Researcher: The target is the teichuronic acid biosynthesis glycosyltransferase TuaG from Chitinophagaceae, or possibly one domain of it.

Target sequence: MIQPLISIITPAYNVEKYIGKTIESVLNQSYVNWEMIIIDDHSKDGTWKIASEYASNDERIKVIRTVENGGAGVARNTGIKQASGDYIAFLDSDDLWAPTKLEVQITRMLAIGALFSFTAYHVITADDKHVKTIHVPSKVSYTDLLSGCDVGCLTAVYNAKELGKLFFLDHLRNPDSTVPPEILRKWGKEDYVLWLQIAKKNNNTDLFIGIDEPLAYYRKHGGGISSNKTKAAKYQWMVYRNVERLNLLKSSIYFINYTINGLVKHYWH

Starting nanobody: QLQLVESGGGLVQAGGSMRLSCAASRNIVVYLMGWHRQAPGKQRELVAKISYKTTNYADSVKGRFTISRDNTKNTVYLQMNSLKVEDTAVYYCAAKYADPFGTYWGQGTQVTVSS

Predicted complex (target, then binder):
Amino acid sequence: MIQPLISIITPAYNVEKYIGKTIESVLNQSYVNWEMIIIDDHSKDGTWKIASEYASNDERIKVIRTVENGGAGVARNTGIKQASGDYIAFLDSDDLWAPTKLEVQITRMLAIGALFSFTAYHVITADDKHVKTIHVPSKVSYTDLLSGCDVGCLTAVYNAKELGKLFFLDHLRNPDSTVPPEILRKWGKEDYVLWLQIAKKNNNTDLFIGIDEPLAYYRKHGGGISSNKTKAAKYQWMVYRNVERLNLLKSSIYFINYTINGLVKHYWH
Amino acid sequence: QLQLVESGGGLVQAGGSMRLSCAASRNIVVYLMGWHRQAPGKQRELVAKISYKTTNYADSVKGRFTISRDNTKNTVYLQMNSLKVEDTAVYYCAAKYADPFGTYWGQGTQVTVSS
């Protein structure tokens, strides 16, 4: 059986409390042919030291330190540039993966030649208590994504050998977008935009698969953020109009679908 | 809390066969599953483990034992063939948790191989 190399992109900023557990969740993967590229985004705490200790004990772990804090998108793009893998996966430095995650995803992707996969995941507290489980459909299209189908970044894997290296839209990589750079630094839509780009590059949705197994753990920090739904709606509209360049009619239809799907998710268990 | 319940143990003659089952209280796709055993006066040792599809066996059981999993039934199996007296032990099902330091254990099932 072919075992392709998987590049795991891990941005880290001031996560000394969590990064050890995150790295251990990768070390415990049943799939062993991976490299983990940790991008220390100019941390002020012990993050760099802890990550460097792990790298000294396992050659699959690499640590890159930035000269200044550029944010998660810029950090991820730095890691993607260094990636050697046939597949690229994403794991934030305060999240966890189930021990079988990479094996499950790669096995299913190889079986059908999938270009992209994502999974269900659990939401946990800072102290590892279960909050809820986010379920996913078995496949996703460009129009599903526009209508509000959500893909957790920590669950995503794409076939870089077929698609090439693809980069997040950030304030440094925005030559053709009309989104102001100051919004790109903070809007939180960089991963969503990448999923749209991937789905748009290929019309065969059978190659863009969801796996409804909770193979990852998203760590939620602090008290609940009530919501800034006005900002979220504004940013979603900017994705339609400024990034995807959809006309007003299509943008309105997708925005309505996005809003309806958001309400259904909010008011259902 | 994942609960693991073993069954299928008992008395068997040397050269015989036995199948152990481990029923899990939750979906097991996410776990590394395994069987361990502890003979009287000995340390608990790994017998077999299975990830999603990949299996590994202790040298002492390779070729005689087969681990498998049925994710739709949340069950792991250990098929034991060509049993020897030295296979006599309590057999434990184990599931390795995503928390990098956690392992869930079953209560164990006794396997006794008589000569």
């Amino acid at each position: 059986m072919i075992q392709p190399l998987i590049s795991i992109i891990t941005p880290a900023y001031n996560v000394e409390k969590y990064i050890g557990k995150t790295i251990e969740s990768v070390l415990n993967q049943s799939y062993v042919n991976w490299e983990m590229i940790i991008i220390d985004d100019h941390s002020k705490d012990g993050t760099w030291k802890i990550a460097s200790e792990y790298a000294s004990n396992d050659e699959r772990i690499k640590v890159i330190r930035t000269v200044e804090n550029g944010g998660a998108g810029v950090a991820r793009n730095t890691g993607i540039k260094q990636a050697s893998g046939d597949y690229i996966a994403f794991l934030d430095s305060d999240d966890l993966w189930a021990p079988t995650k990479l094996e499950v995803q790669i096995t299913r992707m190889l079986a059908i030649g999938a270009l992209f996969s994502f999974t269900a995941y659990h939401v946990i507290t800072a102290d590892d208590k279960h909050v809820k489980t986010i379920h996913v459909p078995s496949k996703v299209s460009y129009t599903d994504l526009l209508s509000g189908c959500d893909v957790g970044c920590l669950t995503a894997v794409y076939n870089a050998k077929e698609l090439g290296k693809l980069f997040f839209l950030d304030h440094l990589r925005n030559p053709d977008s009309t989104v102001p750079p100051e919004i790109l630094r903070k809007w939180g839509k960089e991963d969503y935009v990448l999923w749209l780009q991937i789905a748009k590059k290929n019309n065969n949705t059978d190659l863009f698969i969801g796996i409804d197994e909770p193979l990852a753990y998203y760590r939620k920090h602090g008290g609940g953020i009530s919501s800034n739904k006005t900002k979220a709606a504004k940013y979603q509209w900017m994705v339609y109009r400024n990034v995807e360049r959809l006309n007003l009619l299509k943008s309105s239809i997708y925005f309505i679908n996005y809003t309806i799907n958001g309400l259904v998710k909010h008011y259902w268990h | 809390q994942l609960q693991l319940v073993e069954s299928g143990g008992g008395l068997v003659q040397a050269g015989g066969s036995m199948r152990l089952s481990c029923a899990a209280s939750r979906n097991i796709v996410v776990y590394l599953m395994g069987w361990h055993r502890q003979a009287p006066g000995k340390q608990r040792e790994l017998v077999a483990k299975i990830s999603y599809k990949t299996t590994n066996y202790a040298d002492s059981v390779k070729g005689r034992f087969t681990i498998s999993r049925d994710n739709t039934k949340n069950t792991v199996y250990l098929q034991m063939n060509s049993l020897k007296v030295e296979d006599t032990a309590v057999y434990y099902c184990a599931a390795k948790y995503a928390d990098p330091f956690g392992t869930y254990w079953g209560q164990g099932t006794q396997v006794t191989v008589s000569s």

Where does the nanobody sit?

Modeller: On a target helix carrying Thr100, Glu103, Val104, Thr107 and Arg108, and on nearby loops that include Ala98, Pro99 and Glu213 to Leu215. Numbering is sequential along each chain, with no antibody scheme. Every structure and binding effect here is computed rather than measured.

Researcher: What does p.Tyr52His, in the binder's CDR2, do?

Modeller: Predicted binding is much weaker than for the start. Tyr52 lies against target Glu103, Val104 and Thr107, with a hydrogen bond to Arg108 and a backbone one to Glu103. The histidine variant cannot be placed reliably; its smaller, more polar ring may cover the helix poorly.

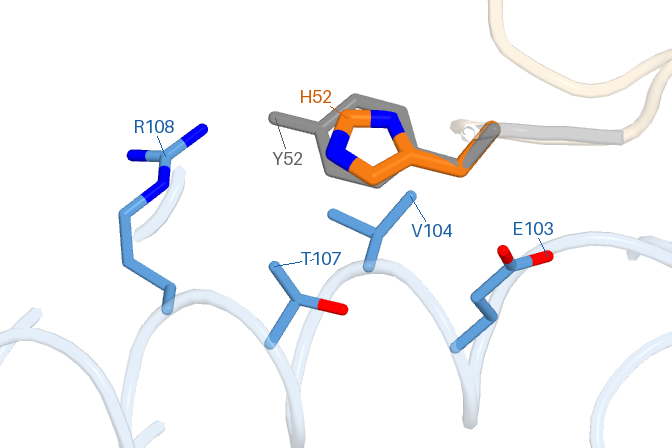
The p.Tyr52His substitution, old side chain gray and new orange, with target Glu103, Val104, Thr107 and Arg108 in blue. Here and below, any dashes link polar atoms that lie close in one sampled model; the description keeps to bonds found in a majority of the models.

Researcher: And p.Leu32Lys, in CDR1?

Modeller: The predicted effect is strongly negative. Leu32 rests on target Pro99, whereas lysine leaves the binder's position uncertain. A charge probably suits that nonpolar ring badly.

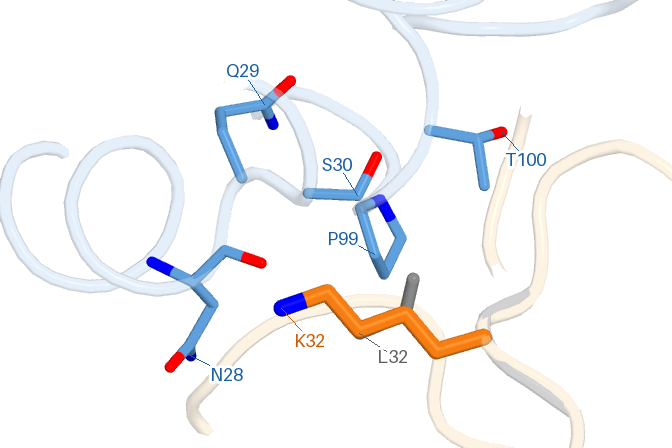
The p.Leu32Lys variant laid onto the earlier pose, with target Asn28, Gln29, Ser30, Pro99 and Thr100.

Researcher: How does p.Tyr52Leu fare?

Modeller: Predicted affinity decreases sharply, and no dependable pose emerges. Leucine is hydrophobic, but its branched shape apparently cannot replace a flat ring against target Val104 and Thr107.

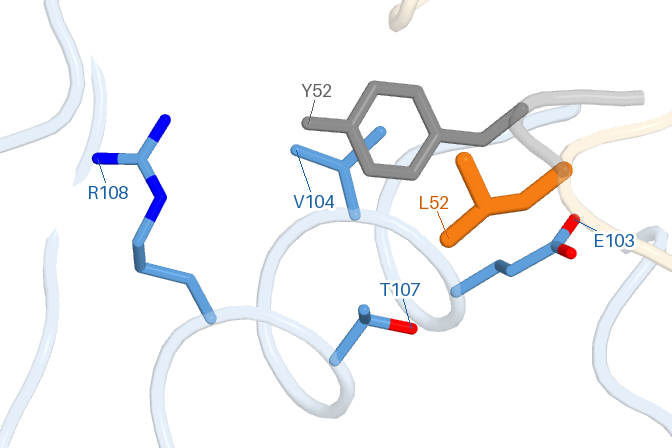
Close-up of p.Tyr52Leu with target Glu103, Val104, Thr107 and Arg108.

Researcher: What about p.Lys53Tyr, next door in CDR2?

Modeller: The modelled interface deteriorates greatly. Lys53 makes a backbone hydrogen bond to target Glu103, and the variant has no trustworthy placement. Tyrosine could in principle keep that bond, so the contacts don't explain the loss.

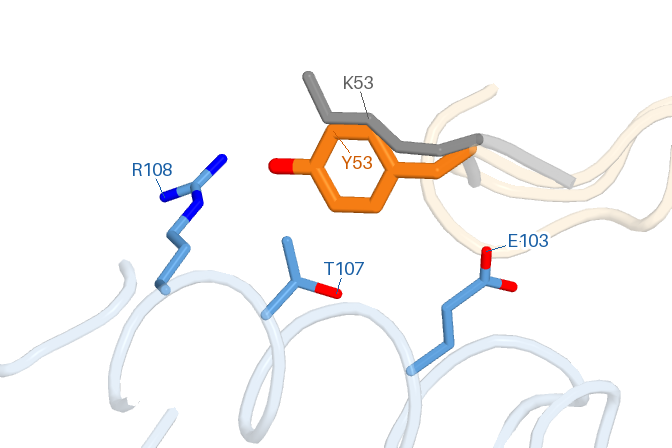
Close-up of p.Lys53Tyr with target Glu103, Thr107 and Arg108.

Researcher: And p.Val30Leu, in CDR1?

Modeller: Predicted binding is far weaker. Val30 fits against target Ala98, Pro214 and Leu215 and makes a backbone hydrogen bond to Thr100. Leucine yields no clear pose, perhaps because its extra length crowds that spot.

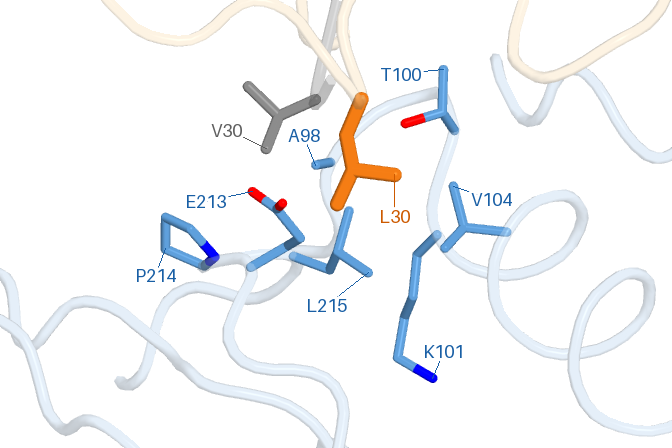
The p.Val30Leu variant laid onto the earlier pose, with target residues including Ala98, Thr100, Pro214 and Leu215.

Researcher: What happens with p.Tyr52Phe?

Modeller: The predicted effect is negative, though less so than with histidine or leucine, and the pose is again uncertain. Phenylalanine retains the ring but lacks the hydroxyl, the likely partner of target Arg108, suggesting that both contribute. The start remains the running best.

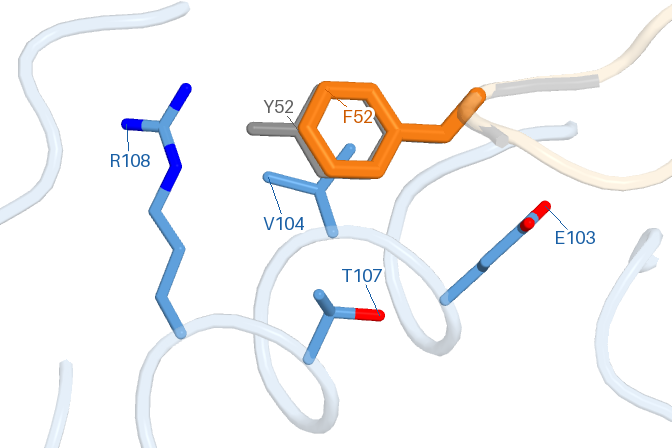
Close-up of p.Tyr52Phe with target Glu103, Val104, Thr107 and Arg108.

Researcher: And p.Ser51Gly, in CDR2?

Modeller: Predicted affinity increases, making this the running best. Serine's hydrogen bond to target Glu103 is lost, and glycine only grazes target Ser30, Thr100 and Glu103. Those contacts don't account for the gain, though glycine's backbone freedom may help the loop settle against the helix.

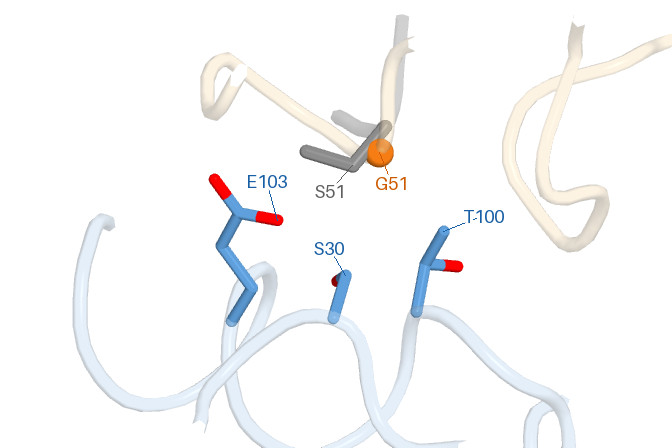
Close-up of p.Ser51Gly with target Ser30, Thr100 and Glu103.

Researcher: On that background, what does p.Thr54Ile do in CDR2?

Modeller: The modelled interface improves, and the substitution is carried forward. Threonine hydrogen-bonds twice to target Glu103. Isoleucine keeps only the backbone bond but leans on target Tyr31 and Glu103. Nonpolar contact with the aromatic ring seems worth more than the lost bond.

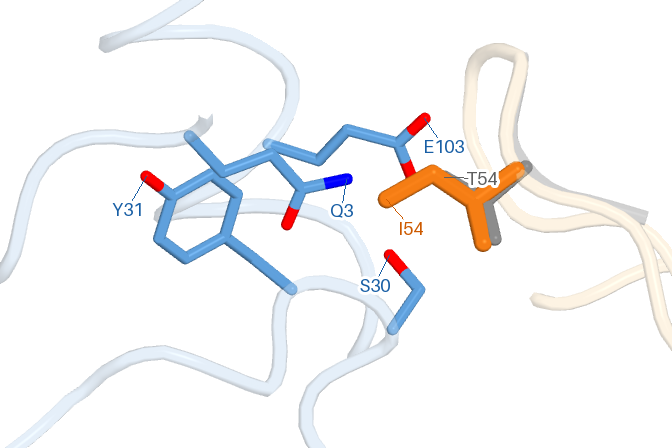
Close-up of p.Thr54Ile with target Gln3, Ser30, Tyr31 and Glu103.

Researcher: How does the trial of p.Tyr52Asn go?

Modeller: Predicted binding is much weaker. In the running best, Tyr52 no longer bonds to target Arg108 but still covers Glu103, Val104 and Thr107. Asparagine gives no reliable arrangement, and is probably too short and polar for that surface.

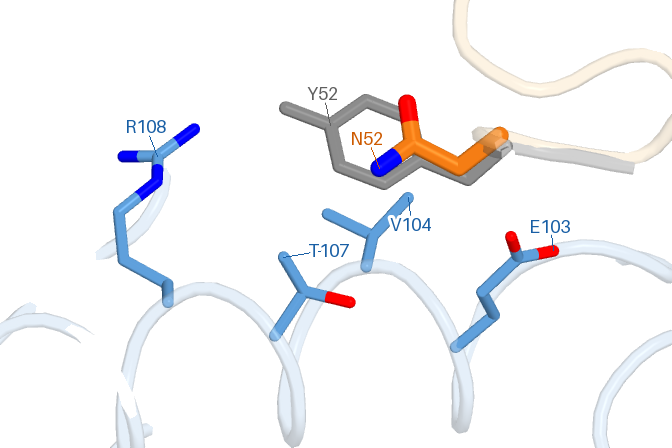
Close-up of p.Tyr52Asn with target Glu103, Val104, Thr107 and Arg108.

Researcher: What about p.Val30Leu again, now that CDR2 has changed?

Modeller: Predicted affinity again decreases steeply. Valine here touches target Pro214 and Leu215 and keeps its backbone bond to Thr100, while leucine leaves the pose unresolved. Any crowding apparently persists.

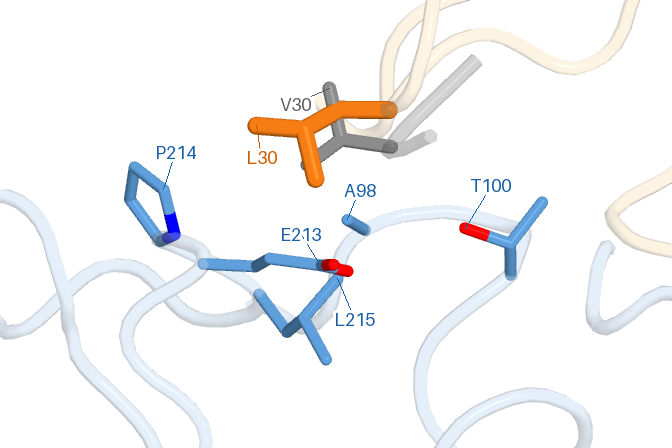
Close-up of p.Val30Leu with target Ala98, Thr100, Glu213, Pro214 and Leu215.

Researcher: And p.Phe101Leu, in CDR3?

Modeller: There is a large negative predicted effect. Phe101 spans target Leu96, Ile124, Asp128 and Tyr217, a mostly hydrophobic patch. The leucine variant cannot be positioned with confidence, suggesting that the patch needs the ring's breadth.

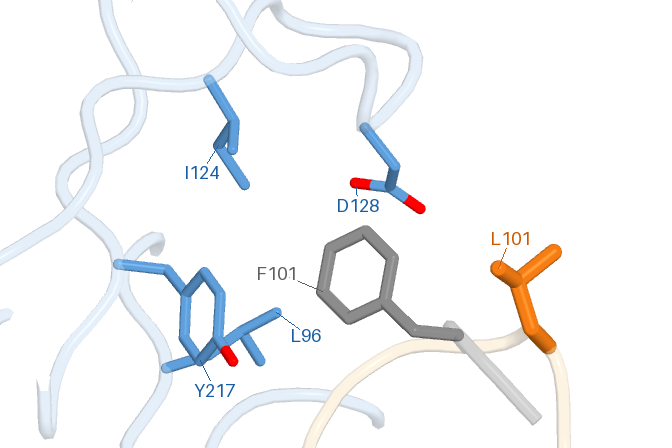
Close-up of p.Phe101Leu with target Leu96, Ile124, Asp128 and Tyr217.

Researcher: What does p.Tyr52Ala do?

Modeller: The modelled interface deteriorates severely, with no convincing pose. A lone methyl group presumably cannot reach across target Glu103, Val104 and Thr107 as tyrosine does.

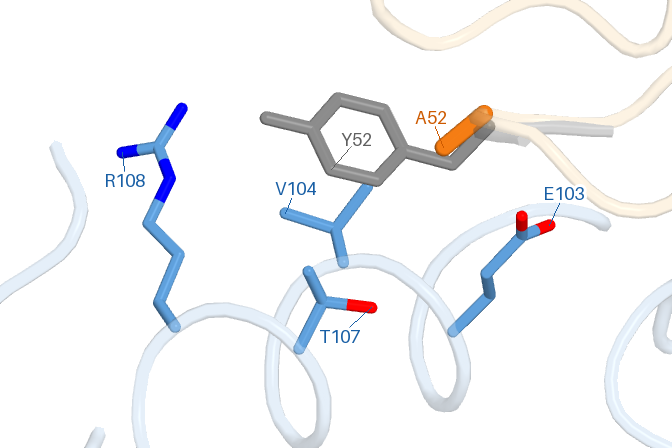
Close-up of p.Tyr52Ala with target Glu103, Val104, Thr107 and Arg108.

Researcher: And p.Val30Ser?

Modeller: Predicted binding is stronger, so serine joins Gly51 and Ile54 in the running best. It keeps the backbone bond to target Thr100 but gives up valine's contacts with Pro214 and Leu215. Binder Phe101 also loses touch with target Asp128. These losses don't explain a gain, but taken with the leucine trials, the result suggests that small size matters more here than hydrophobic packing.

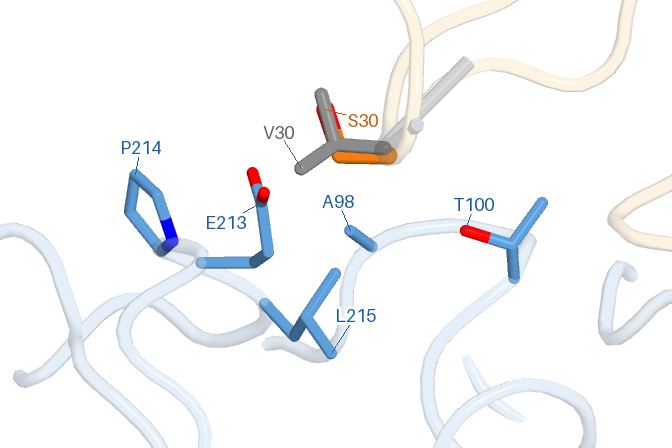
Close-up of p.Val30Ser with target Ala98, Thr100, Glu213, Pro214 and Leu215.

Researcher: How does p.Lys53His compare?

Modeller: Predicted affinity is essentially unchanged, so lysine stays. Both make the backbone bond to target Glu103. Lysine by now also rests against target Thr107, a contact that histidine drops at little apparent cost.

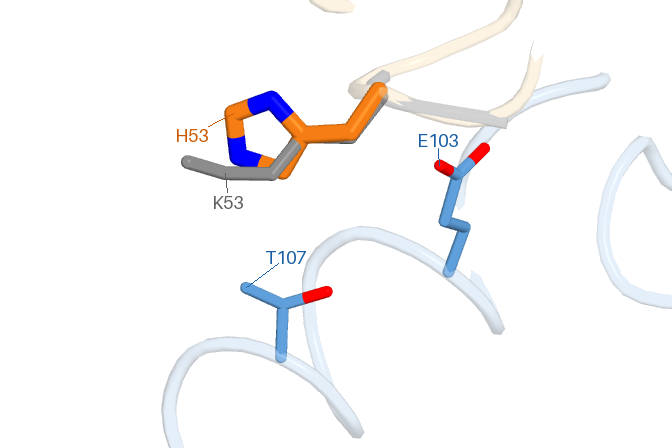
Close-up of p.Lys53His with target Glu103 and Thr107.

Researcher: What about p.Tyr97Gly, in CDR3?

Modeller: The predicted effect is positive, and this becomes the running best. Tyr97 hydrogen-bonds to target His122 and Tyr217 and lies against the latter, whereas glycine merely brushes target Pro99. Meanwhile, binder Phe101 gains packing against target Ile124 and Asp128. Removing the bulky side chain may let CDR3 seat that ring better.

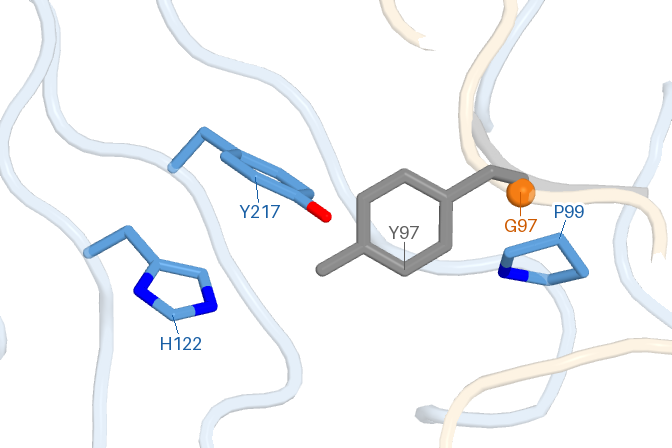
Close-up of p.Tyr97Gly with target Pro99, His122 and Tyr217.

Researcher: And p.Asn27Ser, in CDR1?

Modeller: The predicted effect is about neutral, and asparagine is retained. Either small polar residue hydrogen-bonds to target Glu213. A new hydrogen bond between binder Asp99 and target Asn28 brings no evident advantage.

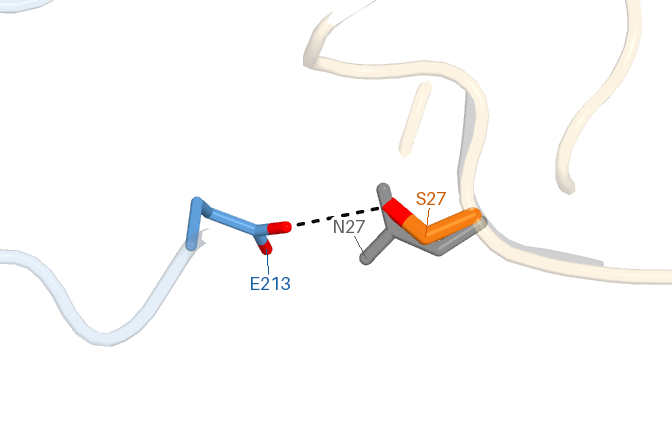
Close-up of p.Asn27Ser with target Glu213.

Researcher: Which design ranks highest overall?

Modeller: The one combining p.Val30Ser, p.Ser51Gly, p.Thr54Ile and p.Tyr97Gly. Its predicted binding is far stronger than the start's, and its interface is modelled with confidence.

Its sequence: QLQLVESGGGLVQAGGSMRLSCAASRNIVSYLMGWHRQAPGKQRELVAKIGYKITNYADSVKGRFTISRDNTKNTVYLQMNSLKVEDTAVYYCAAKGADPFGTYWGQGTQVTVSS

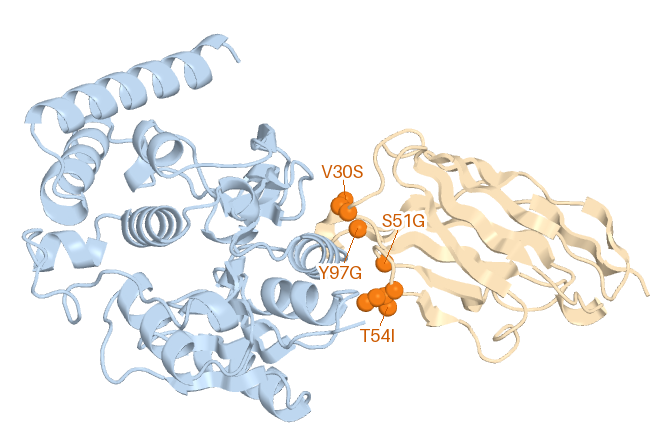
The whole final complex, target pale blue and binder pale orange, with side chains that differ from the start as orange spheres.

Researcher: So what does this target want from a binder?

Modeller: The predictions favor backbone hydrogen bonds to the helix, from binder Val29 and Ser30 to target Thr100, and from binder Tyr52, Lys53 and Ile54 to target Glu103. Two aromatic side chains appear to anchor the binder: Tyr52 across the helix, and Phe101 against target Ile124, Asp128 and Tyr217, supported by binder Ala98 and Pro100.

Around these, they favor hydrophobic isoleucine at binder position 54, facing target Tyr31, and a small hydrogen-bonding residue at binder position 27, facing target Glu213. They also prefer serine at binder position 30 and glycine at 51 and 97, even at the price of direct contacts.

In the binder, they argue against replacing Tyr52, even with phenylalanine, and against leucine at 30 or 101, lysine at 32, and tyrosine at 53, where lysine or histidine serves.